The surface this nanobody covers is largely hydrophobic: a tryptophan in a loop, a strand bearing leucine and proline, and a helix presenting alanine, valine and methionine. It belongs to T3SS (YopN, CesT) and YbjN peptide-binding chaperone 1, from Isoptericola sp. b441. Every verdict on binding here rests on a prediction about the interface, with structures and outcomes alike computed rather than measured.

The target, possibly one domain of the full protein: MNDDPRETTMGQTHDERSQAAVPRPRRTATWQELESDLAGFPVQTGRPGDRLCDEVPADVANPPSPEPEPPLAIMPADRDALARLVHDVVREQTGTDPTIDDDGDIALTHLSQPVWVRARHDQPAVEIFARIAHDVYSRRQAAVEIGLLNRDRTWVRWVLRDRAVWQQLTLPGAPFAPAVLTAMLTVFMETIDETRDDLTLRLGATVA

The starting nanobody: EVQLVESGGGLVQAGGSLRLSCVASGITIDKHFIAWYRQPPGNERDWVATIVMDYIFYADSVKGRFTVSRDNAKNTLYLQMNSLEPEDTATYYCWDFQEDIWGQGTLVTVSS

This is the structural model for those sequences.
């Protein structure tokens, strides 16, 4: 039976997304290790679930009253707090409530393909990921092309898994900085625009 | 091999200033999430500041007194600490999120 990848955010198989999101040799502190570090952080209640951290250089003409200035780094209390912060950033950036899939991941669409965003369960980190190509014929050729991309690109990484190429980006979740997620979503989406179709063509694969 | 080396710590009187350096090798610092942390004697590590791309974030306890800067040509991150208080006494570390690597730290002691 053909493993037909879902073209929408609904019904994506657990294996496909788990495989793309899982293969990461990054050594990021766990939530347990973070809890030890967070013991030294003051917690403020200003927005749901988080404390405020300020940017350099604050506008000294800051008006006294209504909203705190947004350039914040926020220490989420736990994974669920991080997930809510991520959801808020995505909602603001897209202008709509994002769809949450069965795995609890935020599902987006860019360039007619799904893109996912999640707060990790094992580490205080945020992941952005997408399948770029599938039905890759030559794993050897894919490894070469991926190697060149991974050498030349800074924030985005590609992995080959089960004849599919996945694009991924991970950023810290503690502290979490909404402006950084906004910037990284833009980088991620622009990278799809810049690389997906040429890579897929070079590999003789099926896009998305 | 990726390494971070902090320096510039020492003994300083309250109200004084000190500048710490974090020299990186094996990475390009403007392409990584780098943070300053500190560990007061007998306590857990506290987040101090993070720099990524052109964004810099500070913990409330140091905002307005500490300033992070970066010199890409020297692959070095700086922490300028002004108006130091005895509560700033700690070993200061820089940390790379992507590599999960800490420097060895530099001790800052602020006397009253």
């Amino acid at each position: 039976m053909n493993d037909d990848p879902r073209e929408t955010t609904m019904g994506q198989t657990h294996d496909e997304r788990s495989q793309a999101a899982v293969p990461r040799p990054r050594r990021t502190a766990t939530w347990q290790e973070l809890e030890s570090d967070l013991a030294g952080f003051p917690v403020q209640t200003g927005r749901p679930g988080d404390r405020l951290c300020d940017e350099v250089p604050a506008d000294v003409a800051n008006p006294p009253s209504p909203e705190p200035e947004p350039p914040l780094a926020i220490m989420p209390a736990d994974r669920d707090a991080l997930a809510r912060l991520v959801h808020d950033v995505v909602r603001e950036q897209t202008g709509t409530d994002p769809t949450i899939d069965d795995d609890g991941d935020i599902a987006l669409t860019h360039l007619s393909q799904p893109v996912w965003v999640r707060a990790r369960h094992d580490q205080p980190a945020v992941e952005i990921f997408a399948r770029i190509a599938h039905d890759v014929y030559s794993r050897r050729q894919a490894a070469v092309e991926i190697g060149l991309l991974n050498r030349d690109r800074t924030w985005v990484r590609w992995v080959l898994r089960d004849r599919a190429v996945w694009q991924q980006l991970t950023l810290p979740g503690a502290p979490f900085a909404p402006a950084v997620l906004t910037a990284m979503l833009t980088v991620f989406m622009e990278t799809i625009d810049e690389t997906r179709d040429d890579l897929t063509l070079r590999l003789g694969a099926t896009v998305a | 091999e990726v390494q971070l080396v902090e320096s510039g710590g020492g003994l300083v009187q309250a109200g004084g200033s000190l500048r710490l350096s974090c020299v990186a090798s094996g990475i390009t610092i403007d392409k990584h999430f780098i943070a300053w942390y500190r560990q007061p004697p007998g306590n857990e590590r506290d987040w101090v500041a993070t720099i990524v791309m052109d964004y810099i974030f500070y913990a409330d306890s140091v905002k307005g007194r500490f300033t992070v800067s970066r010199d890409n040509a020297k692959n070095t991150l700086y922490l300028q600490m002004n108006s130091l208080e005895p509560e700033d006494t700690a070993t200061y570390y820089c940390w790379d999120f992507q590599e999960d690597i800490w420097g060895q730290g530099t001790l800052v002691t602020v006397s009253s």

Numbering runs sequentially along each chain, not by an antibody scheme. All three binding loops meet the patch: the binder brings Phe33 from CDR1, Val52, Met53, Tyr55 and Phe57 from CDR2, and Phe97 from CDR3. Each round alters the current lead, the best design so far, and only a predicted improvement is carried forward.

Given Asp54→Glu in CDR2, the variant is expected to bind about as well as the starting design. Neither side chain holds a steady contact with the target, so lengthening it while keeping the charge seems to offer little. Asp54 stays.

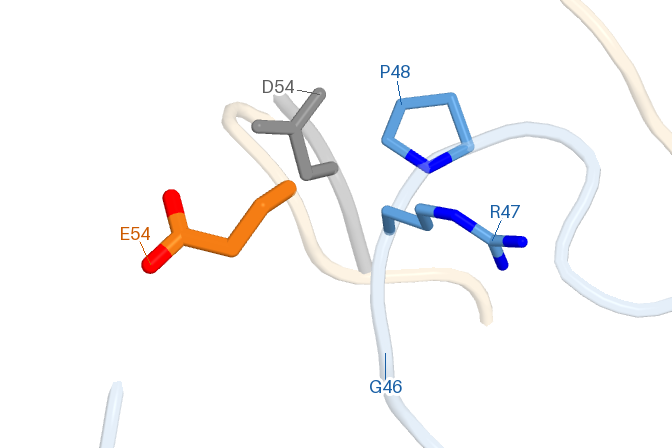
Asp54→Glu with target Gly46, Arg47 and Pro48, showing the old side chain in gray, the new one in orange and target residues in blue. Throughout, dashed lines are the polar contacts of just the one model drawn; a bond that most other predictions lack is treated as absent in the text.

With Gln98→Phe in CDR3, the binder is predicted to match the current lead. Glutamine only grazes target Trp155, whereas phenylalanine rests against it, and binder Asp100 gains a hydrogen bond to the backbone of target Thr28. The extra contacts bring no net benefit, and the swap is dropped.

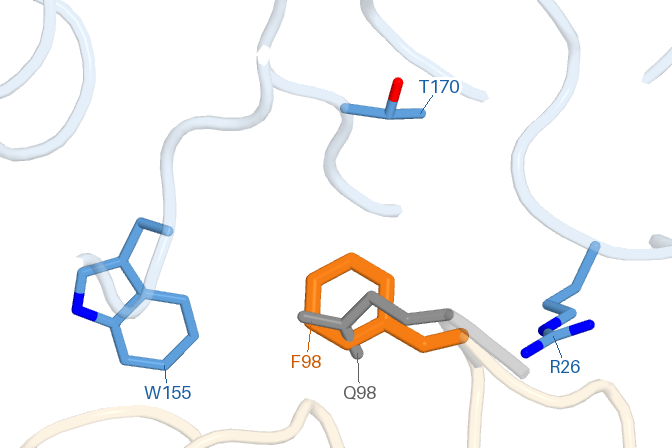
Gln98→Phe with target Arg26, Trp155 and Thr170.

If Tyr55→Phe/Ile56→Pro is made in CDR2, binding is likely to be poorer in the model. The ring at 55 leaves target Ala179 and Val180 for Pro71, and position 56 loses its faint touch on target Val56. Proline restricts the backbone and may distort the loop, but this round cannot separate the two swaps.

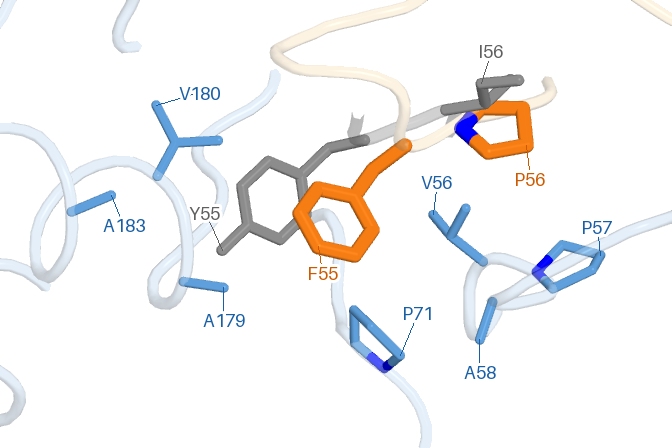
Tyr55→Phe/Ile56→Pro with target Val56, Pro71, Ala179 and Val180.

Here's the takeaway for Glu99→Gln in CDR3: predicted binding deteriorates sharply. Glutamate has no steady target contact, and glutamine merely brushes target Arg157, yet the nanobody adopts a different pose. The negative charge may help set the loop's shape or the binder's orientation, though direct contacts don't explain the loss.

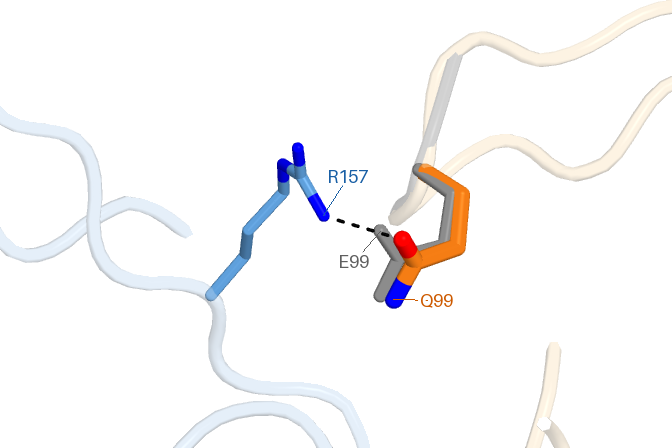
Glu99→Gln with target Arg157, the old binder overlaid on the new pose.

Let's talk about Phe97→Tyr/Glu99→Asn, both in CDR3. The pair is predicted to hurt binding. Phe97 lies against target Thr28, Thr170, Leu171 and Pro172, while the more polar tyrosine keeps only Pro172. Asn99 hydrogen-bonds to target Arg157, which apparently does not make up for the lost packing, the lost charge or both.

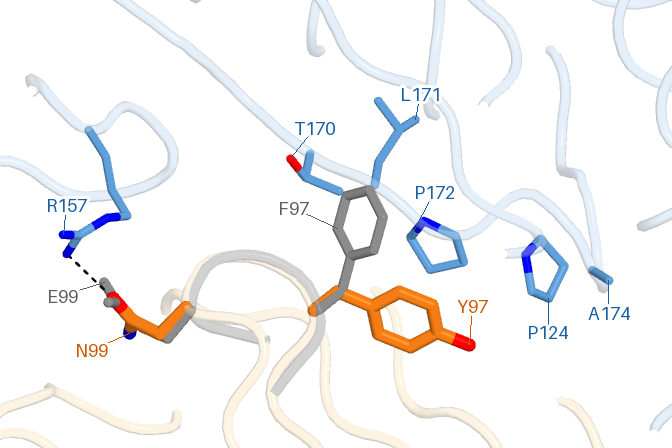
Phe97→Tyr/Glu99→Asn with target Arg157, Thr170, Leu171 and Pro172, the old binder overlaid on the new pose.

Given Phe97→Ala/Asp100→Glu in CDR3, the variant is expected to roughly equal the current lead. Alanine still reaches target Leu171 and Pro172. Position 100 trades contact with target Arg27 for a salt bridge to Arg120, close to the target's like-charged Asp122. Gains may be offsetting losses, so the tie doesn't show that the ring is dispensable. Neither swap is kept.

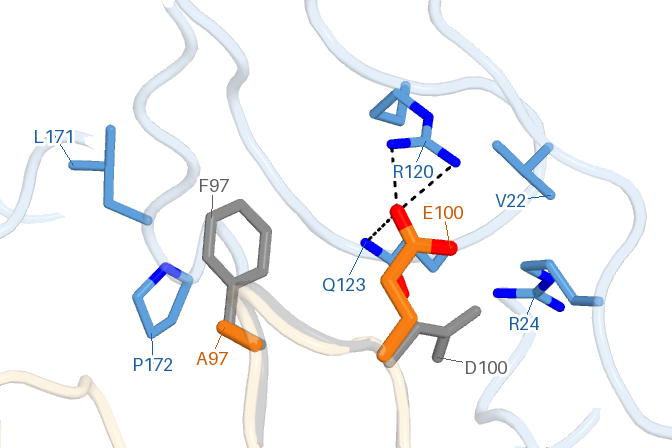
Phe97→Ala/Asp100→Glu with target Arg120, Leu171 and Pro172, the old binder overlaid on the new pose.

With Ile56→Leu in CDR2, the binder is predicted to underperform the current lead. Isoleucine hardly meets target Val56, and leucine finds no steady partner. The cost may be indirect: as the pose shifts, binder Tyr55 loses target Ala179, and the binder's framework Trp47 loses target Phe41.

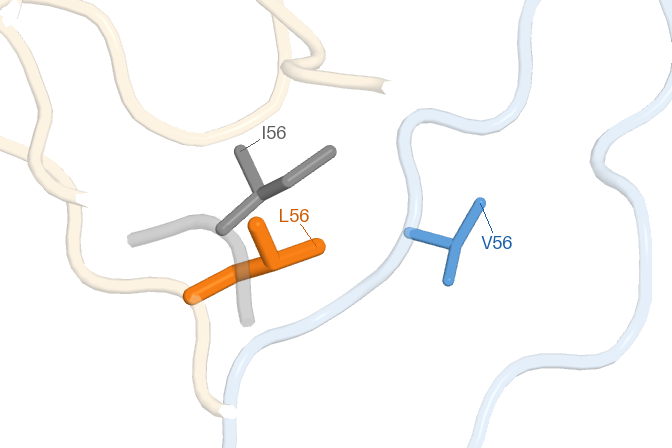
Ile56→Leu with target Val56.

If Asp30→Leu is made in CDR1, weaker binding is expected. Both side chains only skim target Trp155, so the new hydrophobic group finds little to bury itself against. The framework gains contacts with target Pro25 and Arg27 and loses Phe41, leaving no clear cause for the decline.

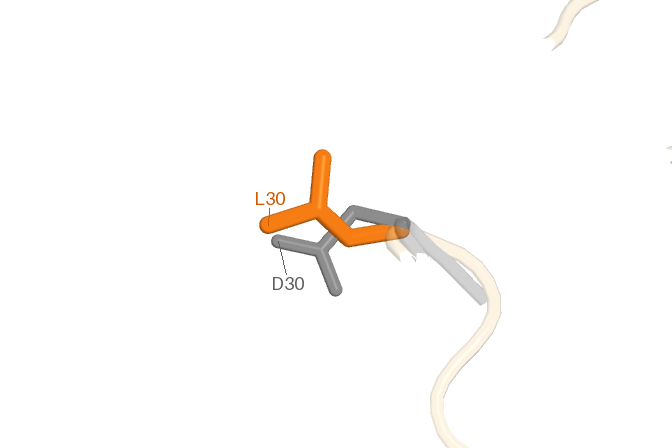
Asp30→Leu, the old binder overlaid on the new pose, with no target residue near enough to draw.

The takeaway for Phe33→Leu in CDR1 is that modelled binding deteriorates. Phenylalanine spans the heart of the patch, touching target Trp155, Leu171, Pro172, Val180 and Met184. Leucine retains only Trp155 and Pro172. Being hydrophobic is apparently not enough here, as it seems to take a broad ring to bridge loop, strand and helix.

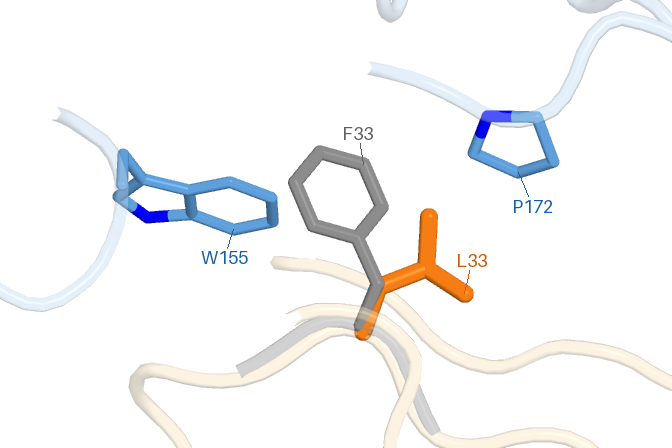
Phe33→Leu with target Trp155 and Pro172, the old binder overlaid on the new pose.

Consider Phe97→Leu on its own. It is predicted to hurt binding. Leucine holds target Leu171 and Pro172 but gives up Thr28 and Thr170, and binder Phe33, Val52 and Tyr55 each shed a contact. The CDR3 ring may help seat the other loops, which would suggest that the earlier alanine variant had help from Glu100 or its shifted pose.

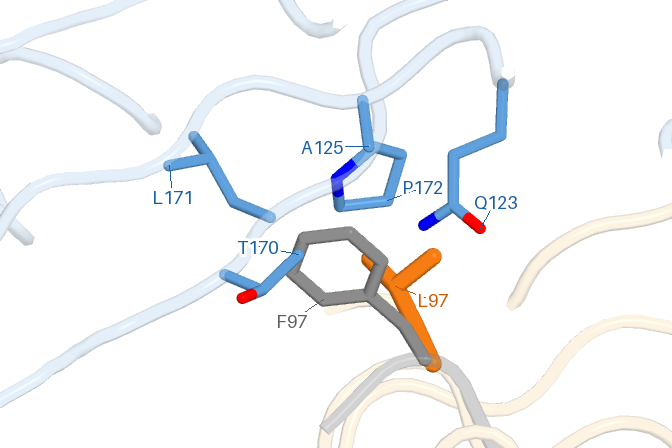
Phe97→Leu with target Thr170, Leu171 and Pro172, the old binder overlaid on the new pose.

Given Tyr58→Arg in CDR2, the variant is expected to fall far short of the current lead. Tyrosine lightly touches target Cys53, Asp54 and Val56, while arginine forms a salt bridge with that aspartate. Meanwhile, binder Trp47 and Tyr55 lose target Phe41 and Ala179, respectively. A salt bridge at the rim competes with water and may be poor compensation for disturbed packing.

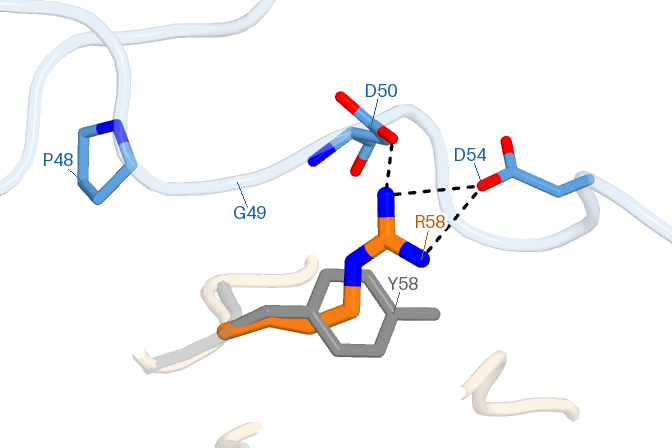
Tyr58→Arg with target Pro48, Asp50 and Asp54, the old binder overlaid on the new pose.

With Gln98→Asn in place, predicted binding is level with the current lead. The faint contact with target Trp155 gives way to a backbone hydrogen bond with target Arg26, and binder Asp100 bonds to target Thr28. Again, added contacts around this CDR3 position make little difference, and Gln98 stays.

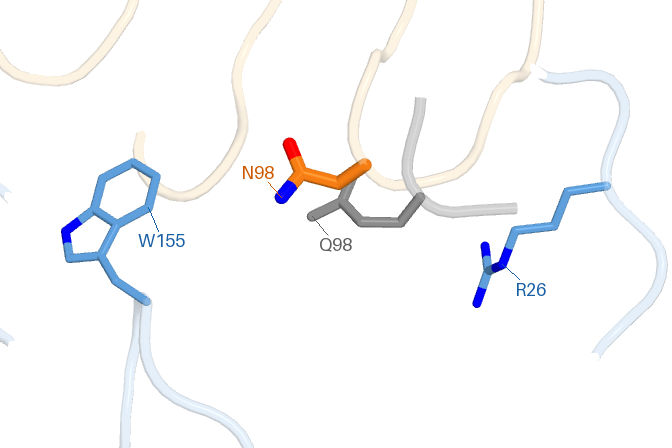
Gln98→Asn with target Arg26 and Trp155.

If Ile34→Met is made in CDR1, binding is predicted to be better. Neither residue has a steady target contact, but the pose adjusts: binder Phe97 reaches target Ala125, and Asp100 hydrogen-bonds to the backbone of target Thr28. Both contacts also appear in variants that don't improve, so they are an incomplete explanation. Methionine may alter the nanobody's internal packing next to Phe33. This variant becomes the current lead.

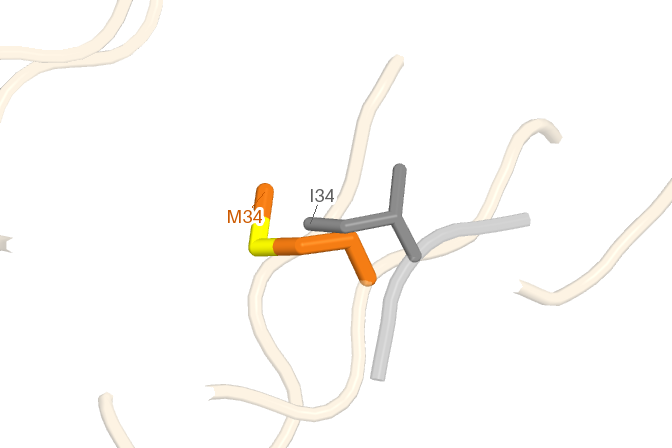
Ile34→Met, with no target residue near enough to draw.

Here's the takeaway for Val52→Asn/Phe57→Pro in CDR2: computed binding falls steeply. In the current lead, Val52 touches target Trp155 and Val180, and Phe57 covers target Pro71, Leu72, Ala73, Ala177 and Val180. The variant cannot be placed reliably, so its contacts are unknown. A polar amide on a greasy surface and a backbone-constraining proline are both plausible culprits.

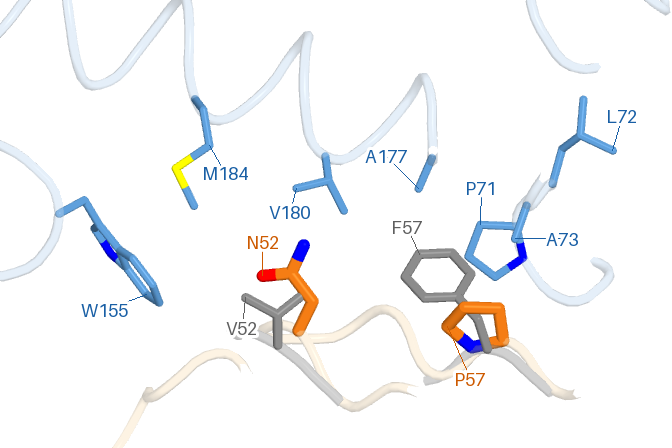
Val52→Asn/Phe57→Pro with target Pro71, Trp155, Ala177 and Val180, the variant overlaid on the earlier design's pose.

Let's turn to Phe33→Ile/Phe97→Tyr, in CDR1 and CDR3. The pair is predicted to hurt binding badly. Of Phe33's wide footprint, isoleucine keeps only target Pro172. Tyr97 loses target Ala125 but stays on the strand and hydrogen-bonds to the backbone of target Leu171. The earlier leucine result makes position 33 a likely contributor, though both swaps may matter.

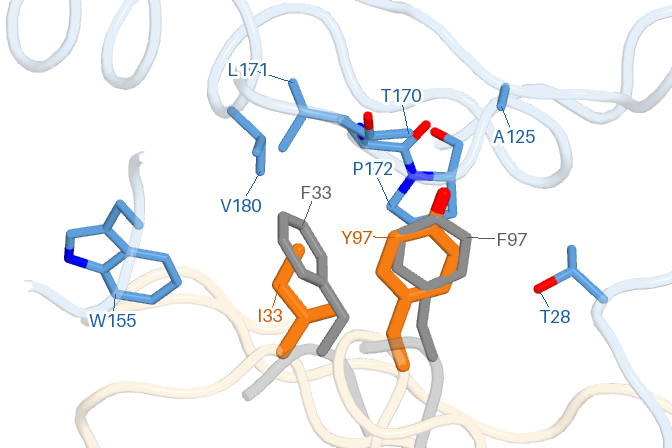
Phe33→Ile/Phe97→Tyr with target Trp155, Thr170, Leu171, Pro172 and Val180.

Given Tyr55→Phe/Ile56→Glu in CDR2, the variant is expected to surpass the current lead. Phe55 keeps target Ala179 and Val180 while letting go of Pro71, and position 56 goes from grazing that proline to no steady contact. A ring without a hydroxyl may suit the nonpolar helix, and glutamate may be comfortable facing water. Phe55 fared worse alongside Pro56, so context matters, and neither swap earns sole credit. Both join Met34 in the current lead.

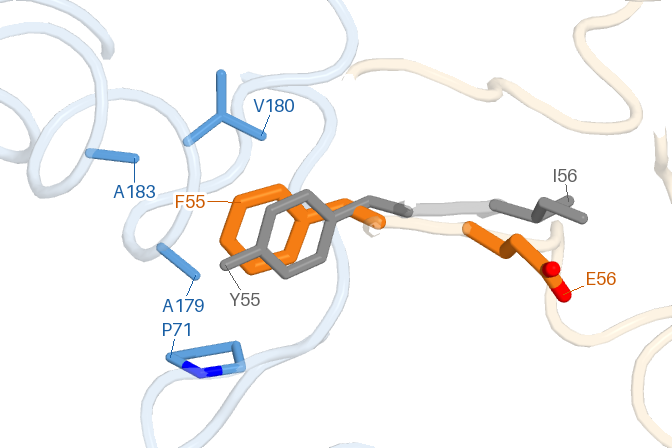
Tyr55→Phe/Ile56→Glu with target Pro71, Ala179, Val180 and Ala183.

With Glu99→Met in CDR3, the binder is predicted to trail the current lead. Glutamate just brushes target Pro25, methionine makes no lasting contact, and binder Asp100 loses its packing against target Thr28. This fits an indirect role for the negative charge, and Glu99 stays.

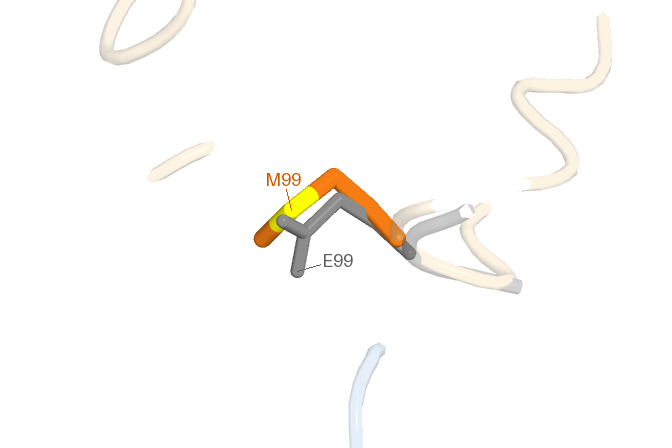
Glu99→Met, the old binder overlaid on the new pose, with no target residue near enough to draw.

If Phe57→Leu is made in CDR2, stronger binding is expected. Phenylalanine lies against target Leu72, Ala73, Ala177 and Val180, while leucine settles against Pro71 and Ala177. Binder Met53 also loses target Ala183, so the contacts alone don't explain the gain. A smaller hydrophobic side chain may fit more easily between these target loops. The swap is kept.

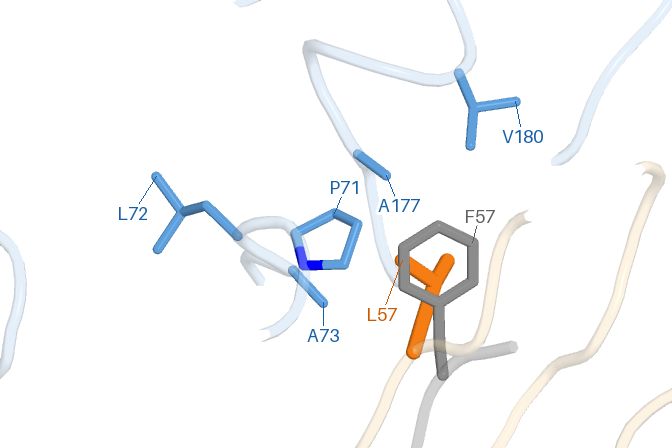
Phe57→Leu with target Pro71, Leu72, Ala73, Ala177 and Val180.

The best design overall carries Ile34→Met/Tyr55→Phe/Ile56→Glu/Phe57→Leu. It is predicted to bind far better than the starting nanobody, and its interface is modelled with confidence.

Its sequence: EVQLVESGGGLVQAGGSLRLSCVASGITIDKHFMAWYRQPPGNERDWVATIVMDFELYADSVKGRFTVSRDNAKNTLYLQMNSLEPEDTATYYCWDFQEDIWGQGTLVTVSS

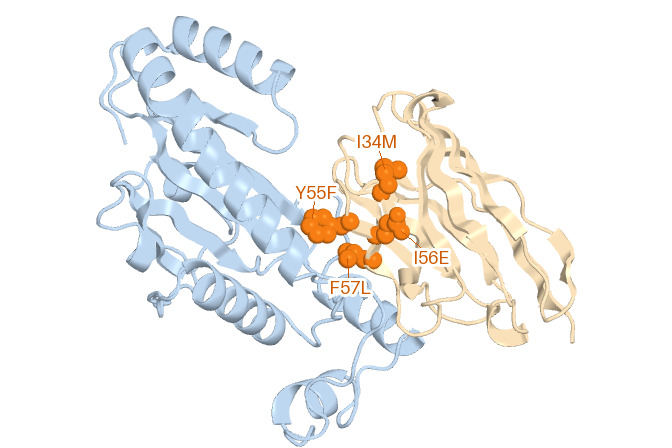
The whole final complex, with the target in pale blue, the binder in pale orange and side chains that differ from the start as orange spheres.

So what does this target want? The predictions favor a hydrophobic center built on binder Phe33, reaching from target Trp155 across Leu171 and Pro172 to Val180 and Met184, with binder Phe97 along the strand. The binder's Val52 and Met53 add nonpolar cover over target Trp155, and its framework Trp47 meets target Ala73, Met75 and Pro175. In CDR2, the favored combination is Phe55 against the helix, Glu56 beside it and leucine at 57. At the edge, binder Asp100 forms a salt bridge with target Arg27 and a hydrogen bond to the backbone of target Thr28.

The predictions also favor Met34 and a negative charge at 99 in the binder, although neither makes much direct contact. They argue against shrinking the ring at 33, against leucine at 30, 56 or 97, and against arginine at 58. Prolines at 56 or 57 and tyrosine at 97 look risky too, though they appear only in paired swaps. On this surface, a new hydrogen bond or salt bridge is not predicted to pay off when it comes at the expense of the central packing.